The site on this target, a DUF4219 domain-containing protein from apricot (Prunus armeniaca), posed a problem of mixed chemistry. Its largely helical surface interspersed aliphatic and aromatic side chains with amides and positive charges, so a binder had to cover nonpolar patches while accommodating the polar groups beside them. All structures and effects described here were computed, and none rests on a binding measurement.

Target sequence: MERQYGSSSHPPQFNGENYGEWKARIQAYIWAQGDDVWDLVLEGYAAPTKTERTIEKRKIETKDGVEEKDVVVSEFQIPKPKIEWTAEEKAMSVYNQKGIHAIFVAISSEQFAHIRNCKTSKEVWDNLIIVQGE

Starting binder, an 87-residue miniprotein: SRFDGFYELVKELEEFIEKAEKGEYTAEEIDEGFIKFSEEWDKLVDYFFEKLNELSDEDLGELEEIIEEFNELLMILYKLYLEKEEQ

Modelled complex:
Amino acid sequence: MERQYGSSSHPPQFNGENYGEWKARIQAYIWAQGDDVWDLVLEGYAAPTKTERTIEKRKIETKDGVEEKDVVVSEFQIPKPKIEWTAEEKAMSVYNQKGIHAIFVAISSEQFAHIRNCKTSKEVWDNLIIVQGE
Amino acid sequence: SRFDGFYELVKELEEFIEKAEKGEYTAEEIDEGFIKFSEEWDKLVDYFFEKLNELSDEDLGELEEIIEEFNELLMILYKLYLEKEEQ
């Protein structure tokens, strides 16, 4: 983690011309923010989840009589509450935010209209490509 | 709290957005505010990583939430800038 990210808060601005050149420069800018920041742009951030289970007590007949047993009747993934996140999970969320921020600071109004509802740095990045006909 | 300064920055940004929504700023003033608050957000992110191995999980969680909220507000402010530019 380097202070130069904050001191270099003026990334390459897209002026409407030479999209390919601009994209290469903004990619280099994002990569300079850290490998983890760029990796999430490529691979996608996913908020942590945890397994939720529903358990039901059932009476089961055995040769020794009736026994009560806990039976798992459903299992699914739910969002992990932020209070339960590890330090690493928190750091990944911040890396995702750094990627989102770096792109937003550098784009034109036309590009912004297409990415304003994106939730991850990968979504922001990929929608730039789609919008520009990549 | 330990992060009172950061909460004050969030409040300042919220107030700036509110005034921008009321039409109190030109597009240039909104852009200048966006740049200023983006720099403060960068410092907050730098602080988070500087303290990653020193702060409790609870404090790190509080900082992460501030970072996320602040960035969401910055995106709202940028949207207002773009709308003002179109007028």

The binder faced the site with its second and third helices. Each variant carried one change in the binder and was compared with the template, the best design up to that point.

## Variant 1: p.Glu68Ala

The change p.Glu68Ala produced a large predicted loss. In the template, Glu68 of helix 3 formed a salt bridge with target Lys82 and lay against target Gln97. Alanine offered neither the charge nor the reach, which probably explains why the variant found no reliable binding position.

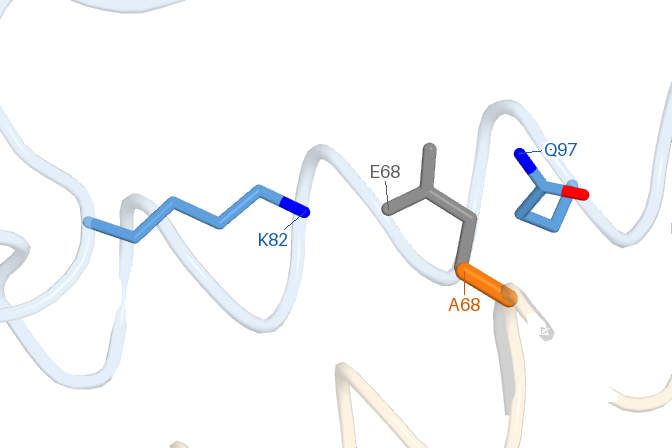
The p.Glu68Ala site, with the old side chain in gray, the new one in orange and target Lys82 and Gln97 in blue. Each close-up shows one of several predicted models, with close polar atoms joined by dashes; the text goes by what most predictions agree on, which may be fewer bonds.

## Variant 2: p.Phe49Tyr

With p.Phe49Tyr, the design ranked far worse. Phe49 of helix 2 had rested on target Ala91, Val94 and Tyr95, whereas the tyrosine variant could not be placed with confidence. The added hydroxyl may have been too bulky or too costly to bury in this nonpolar patch.

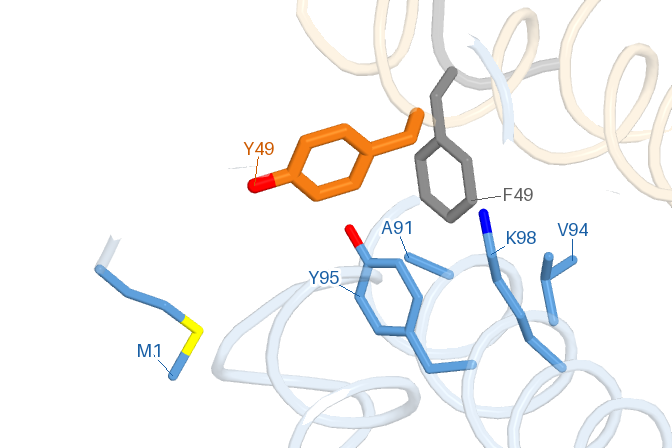
The p.Phe49Tyr change beside target Ala91, Val94, Tyr95 and Lys98.

## Variant 3: p.Leu74Gln

The modelled interface deteriorated sharply with p.Leu74Gln. Leu74 of helix 3 had only grazed target His101, so direct contact hardly accounted for the uncertain docking that followed. The leucine may have supported the binder's own packing in a way that a polar side chain could not.

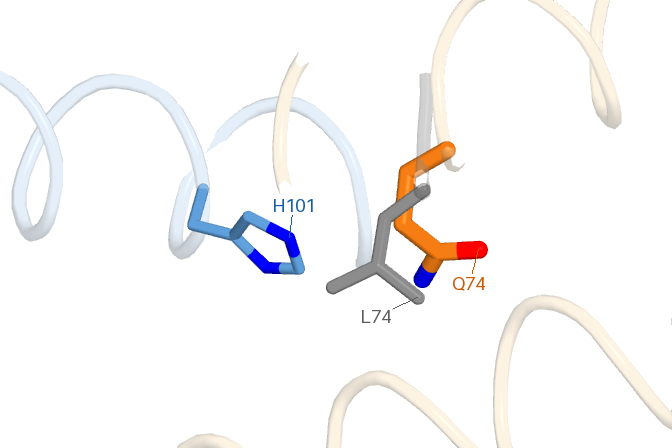
The p.Leu74Gln change near target His101.

## Variant 4: p.Trp41Glu

The predicted effect of p.Trp41Glu was strongly negative. Trp41 of helix 2 had spread across target Gln97, Lys98 and His101, and without it no dependable complex emerged. Although glutamate could in principle pair with the lysine, it apparently could not replace the broad indole surface.

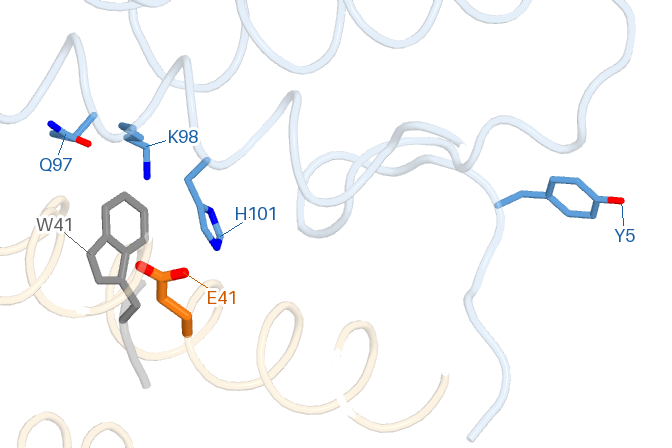
The p.Trp41Glu change with target Gln97, Lys98 and His101.

## Variant 5: p.Phe48Ile

The variant carrying p.Phe48Ile ranked much worse. Phe48 of helix 2 had covered target Lys90, Ala91 and Val94, but with isoleucine the binding mode became uncertain. Hydrophobicity alone seemed insufficient, as the shorter, branched side chain lacked the ring's reach and flat face.

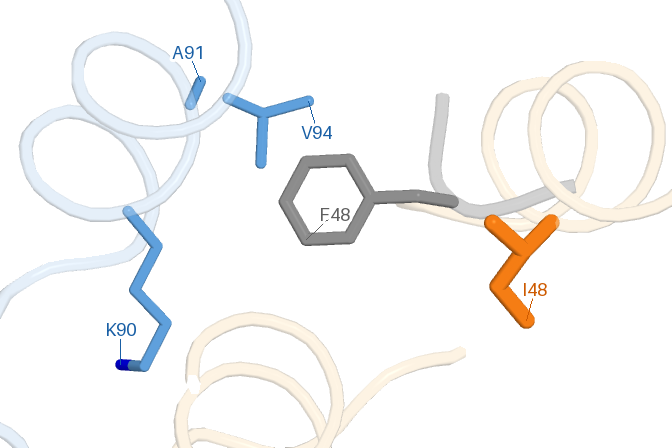
The p.Phe48Ile variant overlaid on the template's pose, with target Lys90, Ala91 and Val94.

## Variant 6: p.Leu60Val

A predicted loss followed p.Leu60Val. Leu60 of helix 3 had made only marginal contact with target Ala87 and Lys90, yet the valine variant had no well-defined placement. Valine is shorter and less favorable in helices, and either property could have unsettled this edge of the interface.

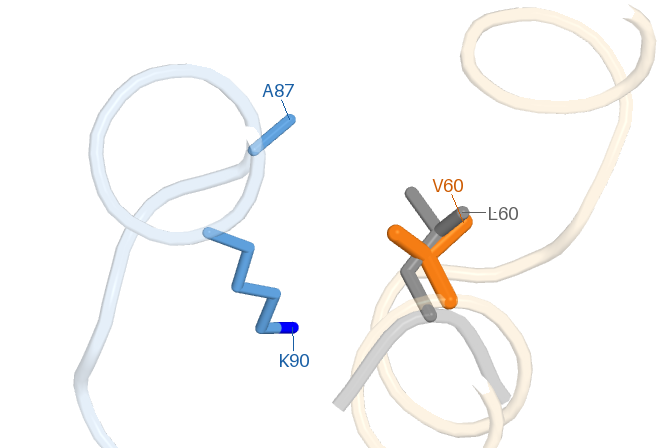
The p.Leu60Val change near target Ala87 and Lys90.

## Variant 7: p.Met75Ser

For p.Met75Ser, the predicted loss was large. The flexible, nonpolar Met75 of helix 3 had leaned on the ring of target Phe104. Small, polar serine probably left that ring uncovered, and no trustworthy arrangement of the chains resulted.

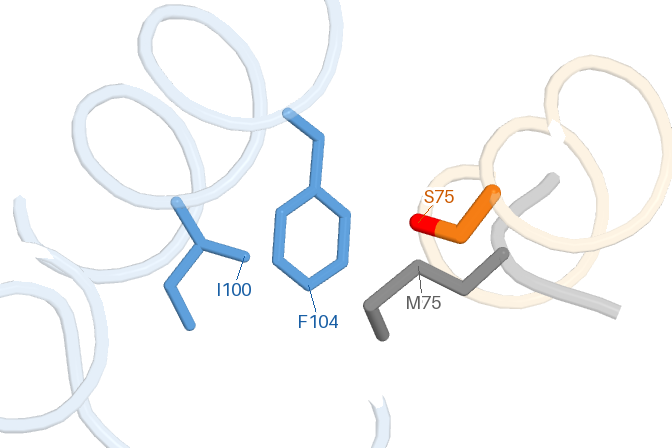
The p.Met75Ser change with target Ile100 and Phe104.

## Variant 8: p.Asp31Ser

With p.Asp31Ser, the design ranked better and became the template. Neither side chain at this helix 2 position touched the target consistently, although binder Leu60 now settled against target Ala87. The contacts did not explain the result, which may have been an indirect effect of removing a negative charge.

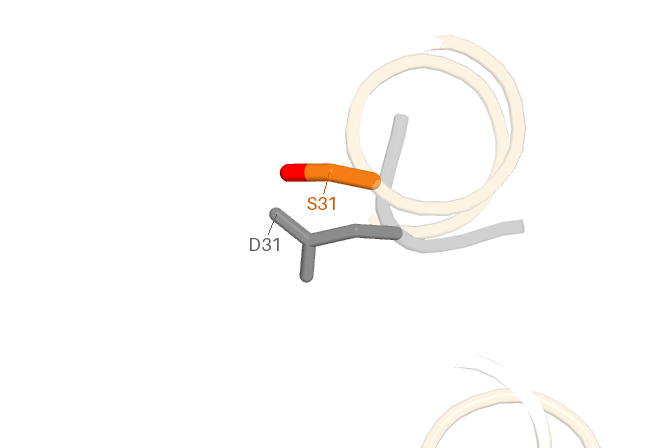
The p.Asp31Ser change, with no target residue close enough to be drawn.

## Variant 9: p.Lys79Gln

The modelled interface improved with p.Lys79Gln, which was carried forward. Lys79 of helix 3 had packed against target Phe112 but held its positive charge close to target Arg116. Neutral glutamine kept the packing and presumably relieved the repulsion.

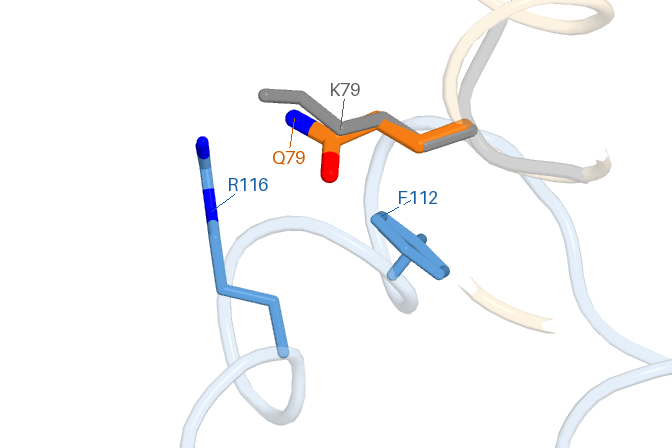
The p.Lys79Gln change beside target Phe112 and Arg116.

## Variant 10: p.Gly61Met

The predicted effect of p.Gly61Met was neutral, and the template stood. Gly61 of helix 3 had scarcely reached target Lys90, whereas methionine extended to target Lys82 and Ile83. Binder Leu52 and Glu58 also gained packing on target Ala87 and Ile83, respectively. Additional contact at this margin thus brought no evident benefit.

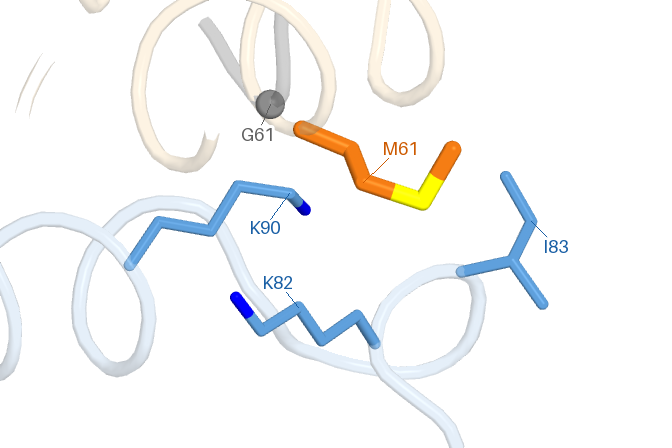
The p.Gly61Met change with target Lys82, Ile83 and Lys90.

## Variant 11: p.Ser38Val

Introducing p.Ser38Val made the design rank far worse. Ser38 of helix 2 had only brushed target His101, but valine left the complex poorly defined. A branched, nonpolar side chain may have crowded a position better suited to a small hydroxyl.

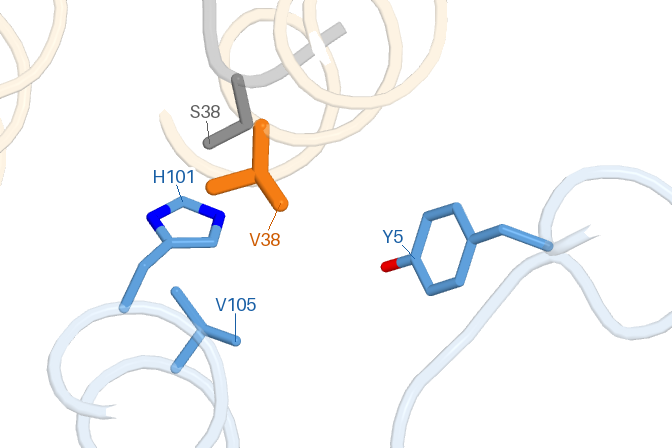
The p.Ser38Val change near target Tyr5, His101 and Val105.

## Variant 12: p.Ser31Ala

The ranking was essentially unchanged by p.Ser31Ala, which was not retained. Unlike serine in the template, alanine packed against target Met1, while binder Tyr78 lost its hydrogen bond to the backbone of target Ile107. The tie suggested that the earlier gain came from removing aspartate and did not require serine's hydroxyl.

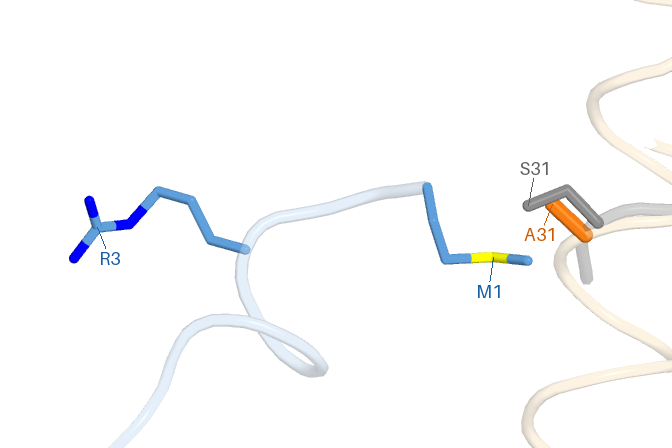
The p.Ser31Ala change near target Met1 and Arg3.

## Variant 13: p.Ile35Leu

Neither a predicted gain nor a loss accompanied p.Ile35Leu, so isoleucine stayed. Ile35 of helix 2 had no persistent target contact, and leucine merely skimmed target Glu2. The two isomers appeared interchangeable at this peripheral position.

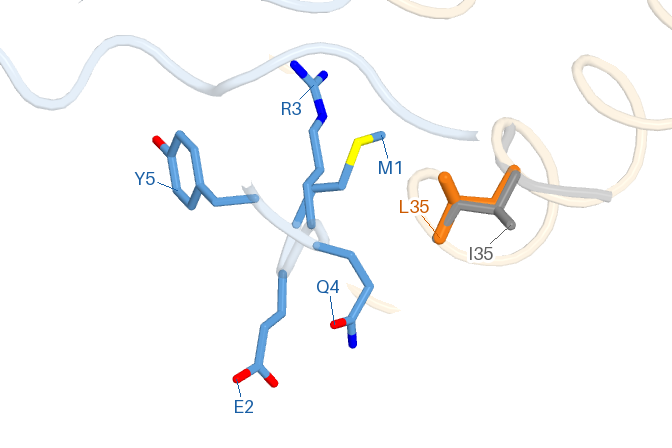
The p.Ile35Leu change beside target residues Met1 to Tyr5.

## Variant 14: p.Tyr78Leu

The modelled interface deteriorated with p.Tyr78Leu. Tyr78 of helix 3 had packed against target Phe104, Val105 and Phe112 and hydrogen-bonded to the backbone of target Ile107. Leucine retained only the phenylalanine contacts, probably for lack of length and a hydroxyl. Hydrogen bonds from binder Asn71 to target His101 and from binder Glu86 to target Ser109 also disappeared.

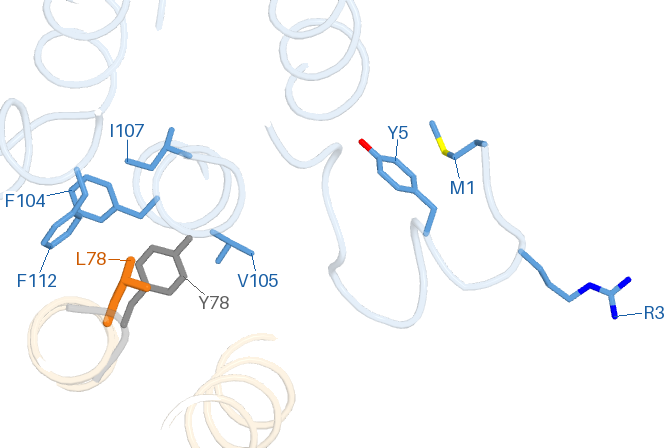
The p.Tyr78Leu change with target Phe104, Val105, Ile107 and Phe112.

## Variant 15: p.Leu74Glu

The change p.Leu74Glu gave a large predicted loss. Glutamate hydrogen-bonded to target His101, which leucine had hardly touched, but the binder shifted. Binder Asp46 gained a salt bridge and Phe49 gained packing with target Lys98, and binder Ile67 reached target Gln97. Meanwhile, binder Trp41 left target Gln97 and Lys98, and binder Phe48 left target Lys90. Together with the glutamine result, this implied that a nonpolar residue here helped keep the binder seated.

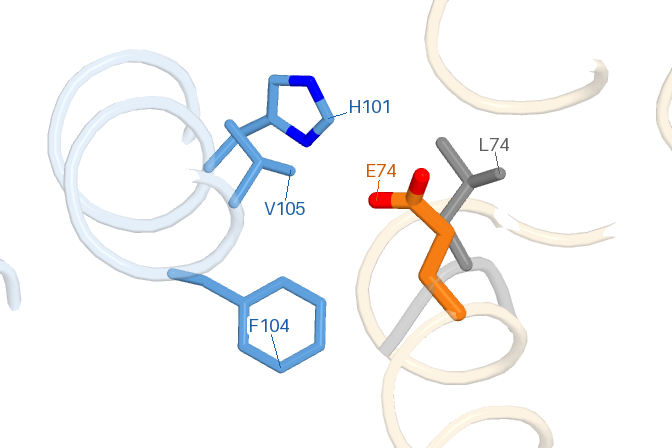
The p.Leu74Glu change near target His101, Phe104 and Val105.

## Variant 16: p.Trp41Tyr

With p.Trp41Tyr, the variant ranked worse. Tyrosine kept tryptophan's contact with target His101 but not those with target Gln97 and Lys98. Binder Val45 also lost target Lys98, and binder Asn71 lost its hydrogen bond to target His101, although binder Met75 reached target Arg116. Like glutamate, the single ring seemed too small to replace the indole.

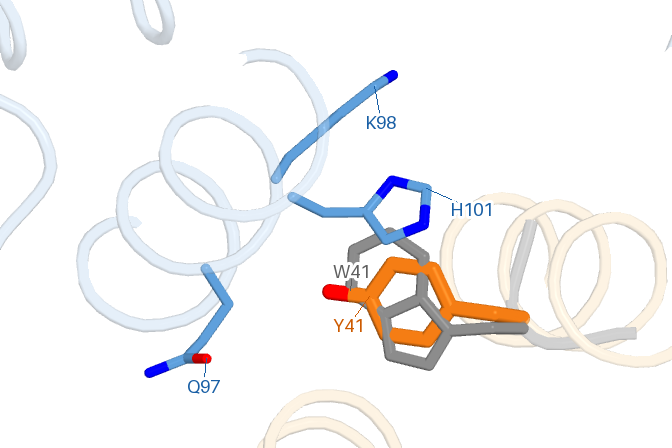
The p.Trp41Tyr change with target Gln97, Lys98 and His101.

## Variant 17: p.Tyr78Ala

The predicted effect of p.Tyr78Ala was negative. Alanine gave up tyrosine's backbone hydrogen bond and its packing on target Val105, and barely reached target Phe104 and Phe112. New contacts from binder Leu52 to target Ala91 and from binder Leu74 to target Phe104 evidently did not compensate.

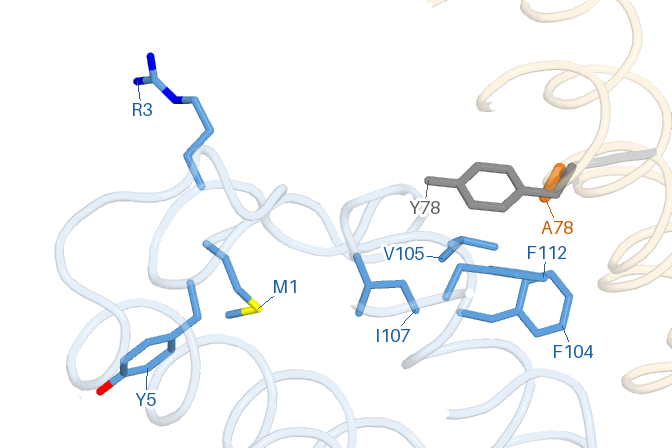
The p.Tyr78Ala change with target Phe104, Val105, Ile107 and Phe112.

## Variant 18: p.Tyr78Phe

A predicted loss resulted from p.Tyr78Phe. The ring packed against target Met1 and Phe104, losing target Val105, Phe112 and the hydrogen bond to Ile107. Because only the hydroxyl had been removed, that group, also missing from leucine and alanine, probably helped position the side chain.

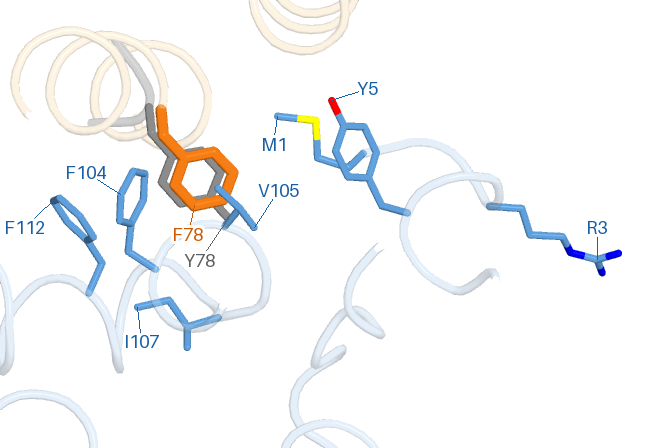
The p.Tyr78Phe change with target Met1, Phe104, Val105, Ile107 and Phe112.

## Variant 19: p.Leu52Lys

The change p.Leu52Lys gave a predicted gain and was kept. Leu52 of helix 2 had only lightly touched target Ala87, whereas lysine packed against target Ala91, and binder Met75 gained contact with target Arg116. Lysine's hydrocarbon stem may have supplied packing while its charge remained solvated. Target Glu88 lay nearby, but no salt bridge was seen.

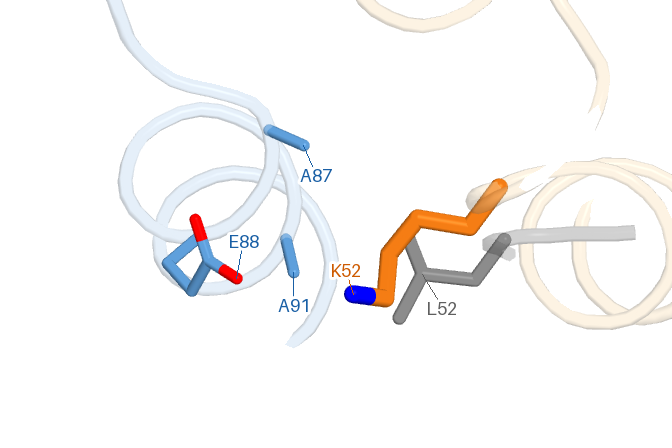
The p.Leu52Lys change near target Ala87, Glu88 and Ala91.

## The final design

The best design combined p.Asp31Ser, p.Lys79Gln and p.Leu52Lys. It ranked far better than the starting binder, and its interface was predicted with confidence.

Final sequence: SRFDGFYELVKELEEFIEKAEKGEYTAEEISEGFIKFSEEWDKLVDYFFEKKNELSDEDLGELEEIIEEFNELLMILYQLYLEKEEQ

In this model, binder Gln79 hydrogen-bonded to target Arg116, binder Ser38 to target His101, and binder Tyr78 to the target backbone, now at Val105. Binder Ser31 rested against target Met1.

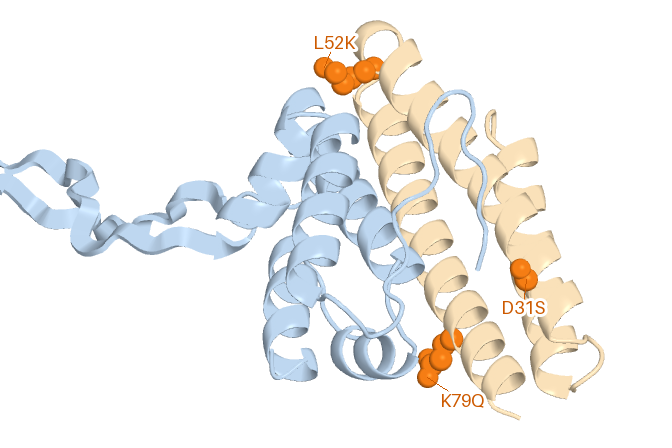
The final complex, with the target in pale blue, the binder in pale orange and side chains that differ from the start as orange spheres.

## What the predictions favored

On binder helix 2, the predictions favored large aromatic side chains: tryptophan at 41 across target Gln97, Lys98 and His101, and phenylalanines at 48 and 49 around target Ala91 and Val94. They also preferred serine to valine at 38, lysine to leucine at 52, and a small neutral residue at 31.

On helix 3, they favored glutamate at 68 opposite target Lys82, methionine at 75 against target Phe104, tyrosine at 78 for both packing and a backbone hydrogen bond, and neutral glutamine at 79 beside target Arg116. Leucines at 60 and 74 mattered despite their light contact. Binder Glu64 and Asn71 made polar contacts with target Lys82 and Ser93, and with target Gln97 and His101, respectively, but were never varied.

The predictions argued against shrinking these packing residues, adding a hydroxyl at 49, placing a polar group at 74 or setting a positive charge beside target Arg116. Extra peripheral contacts alone brought no predicted gain.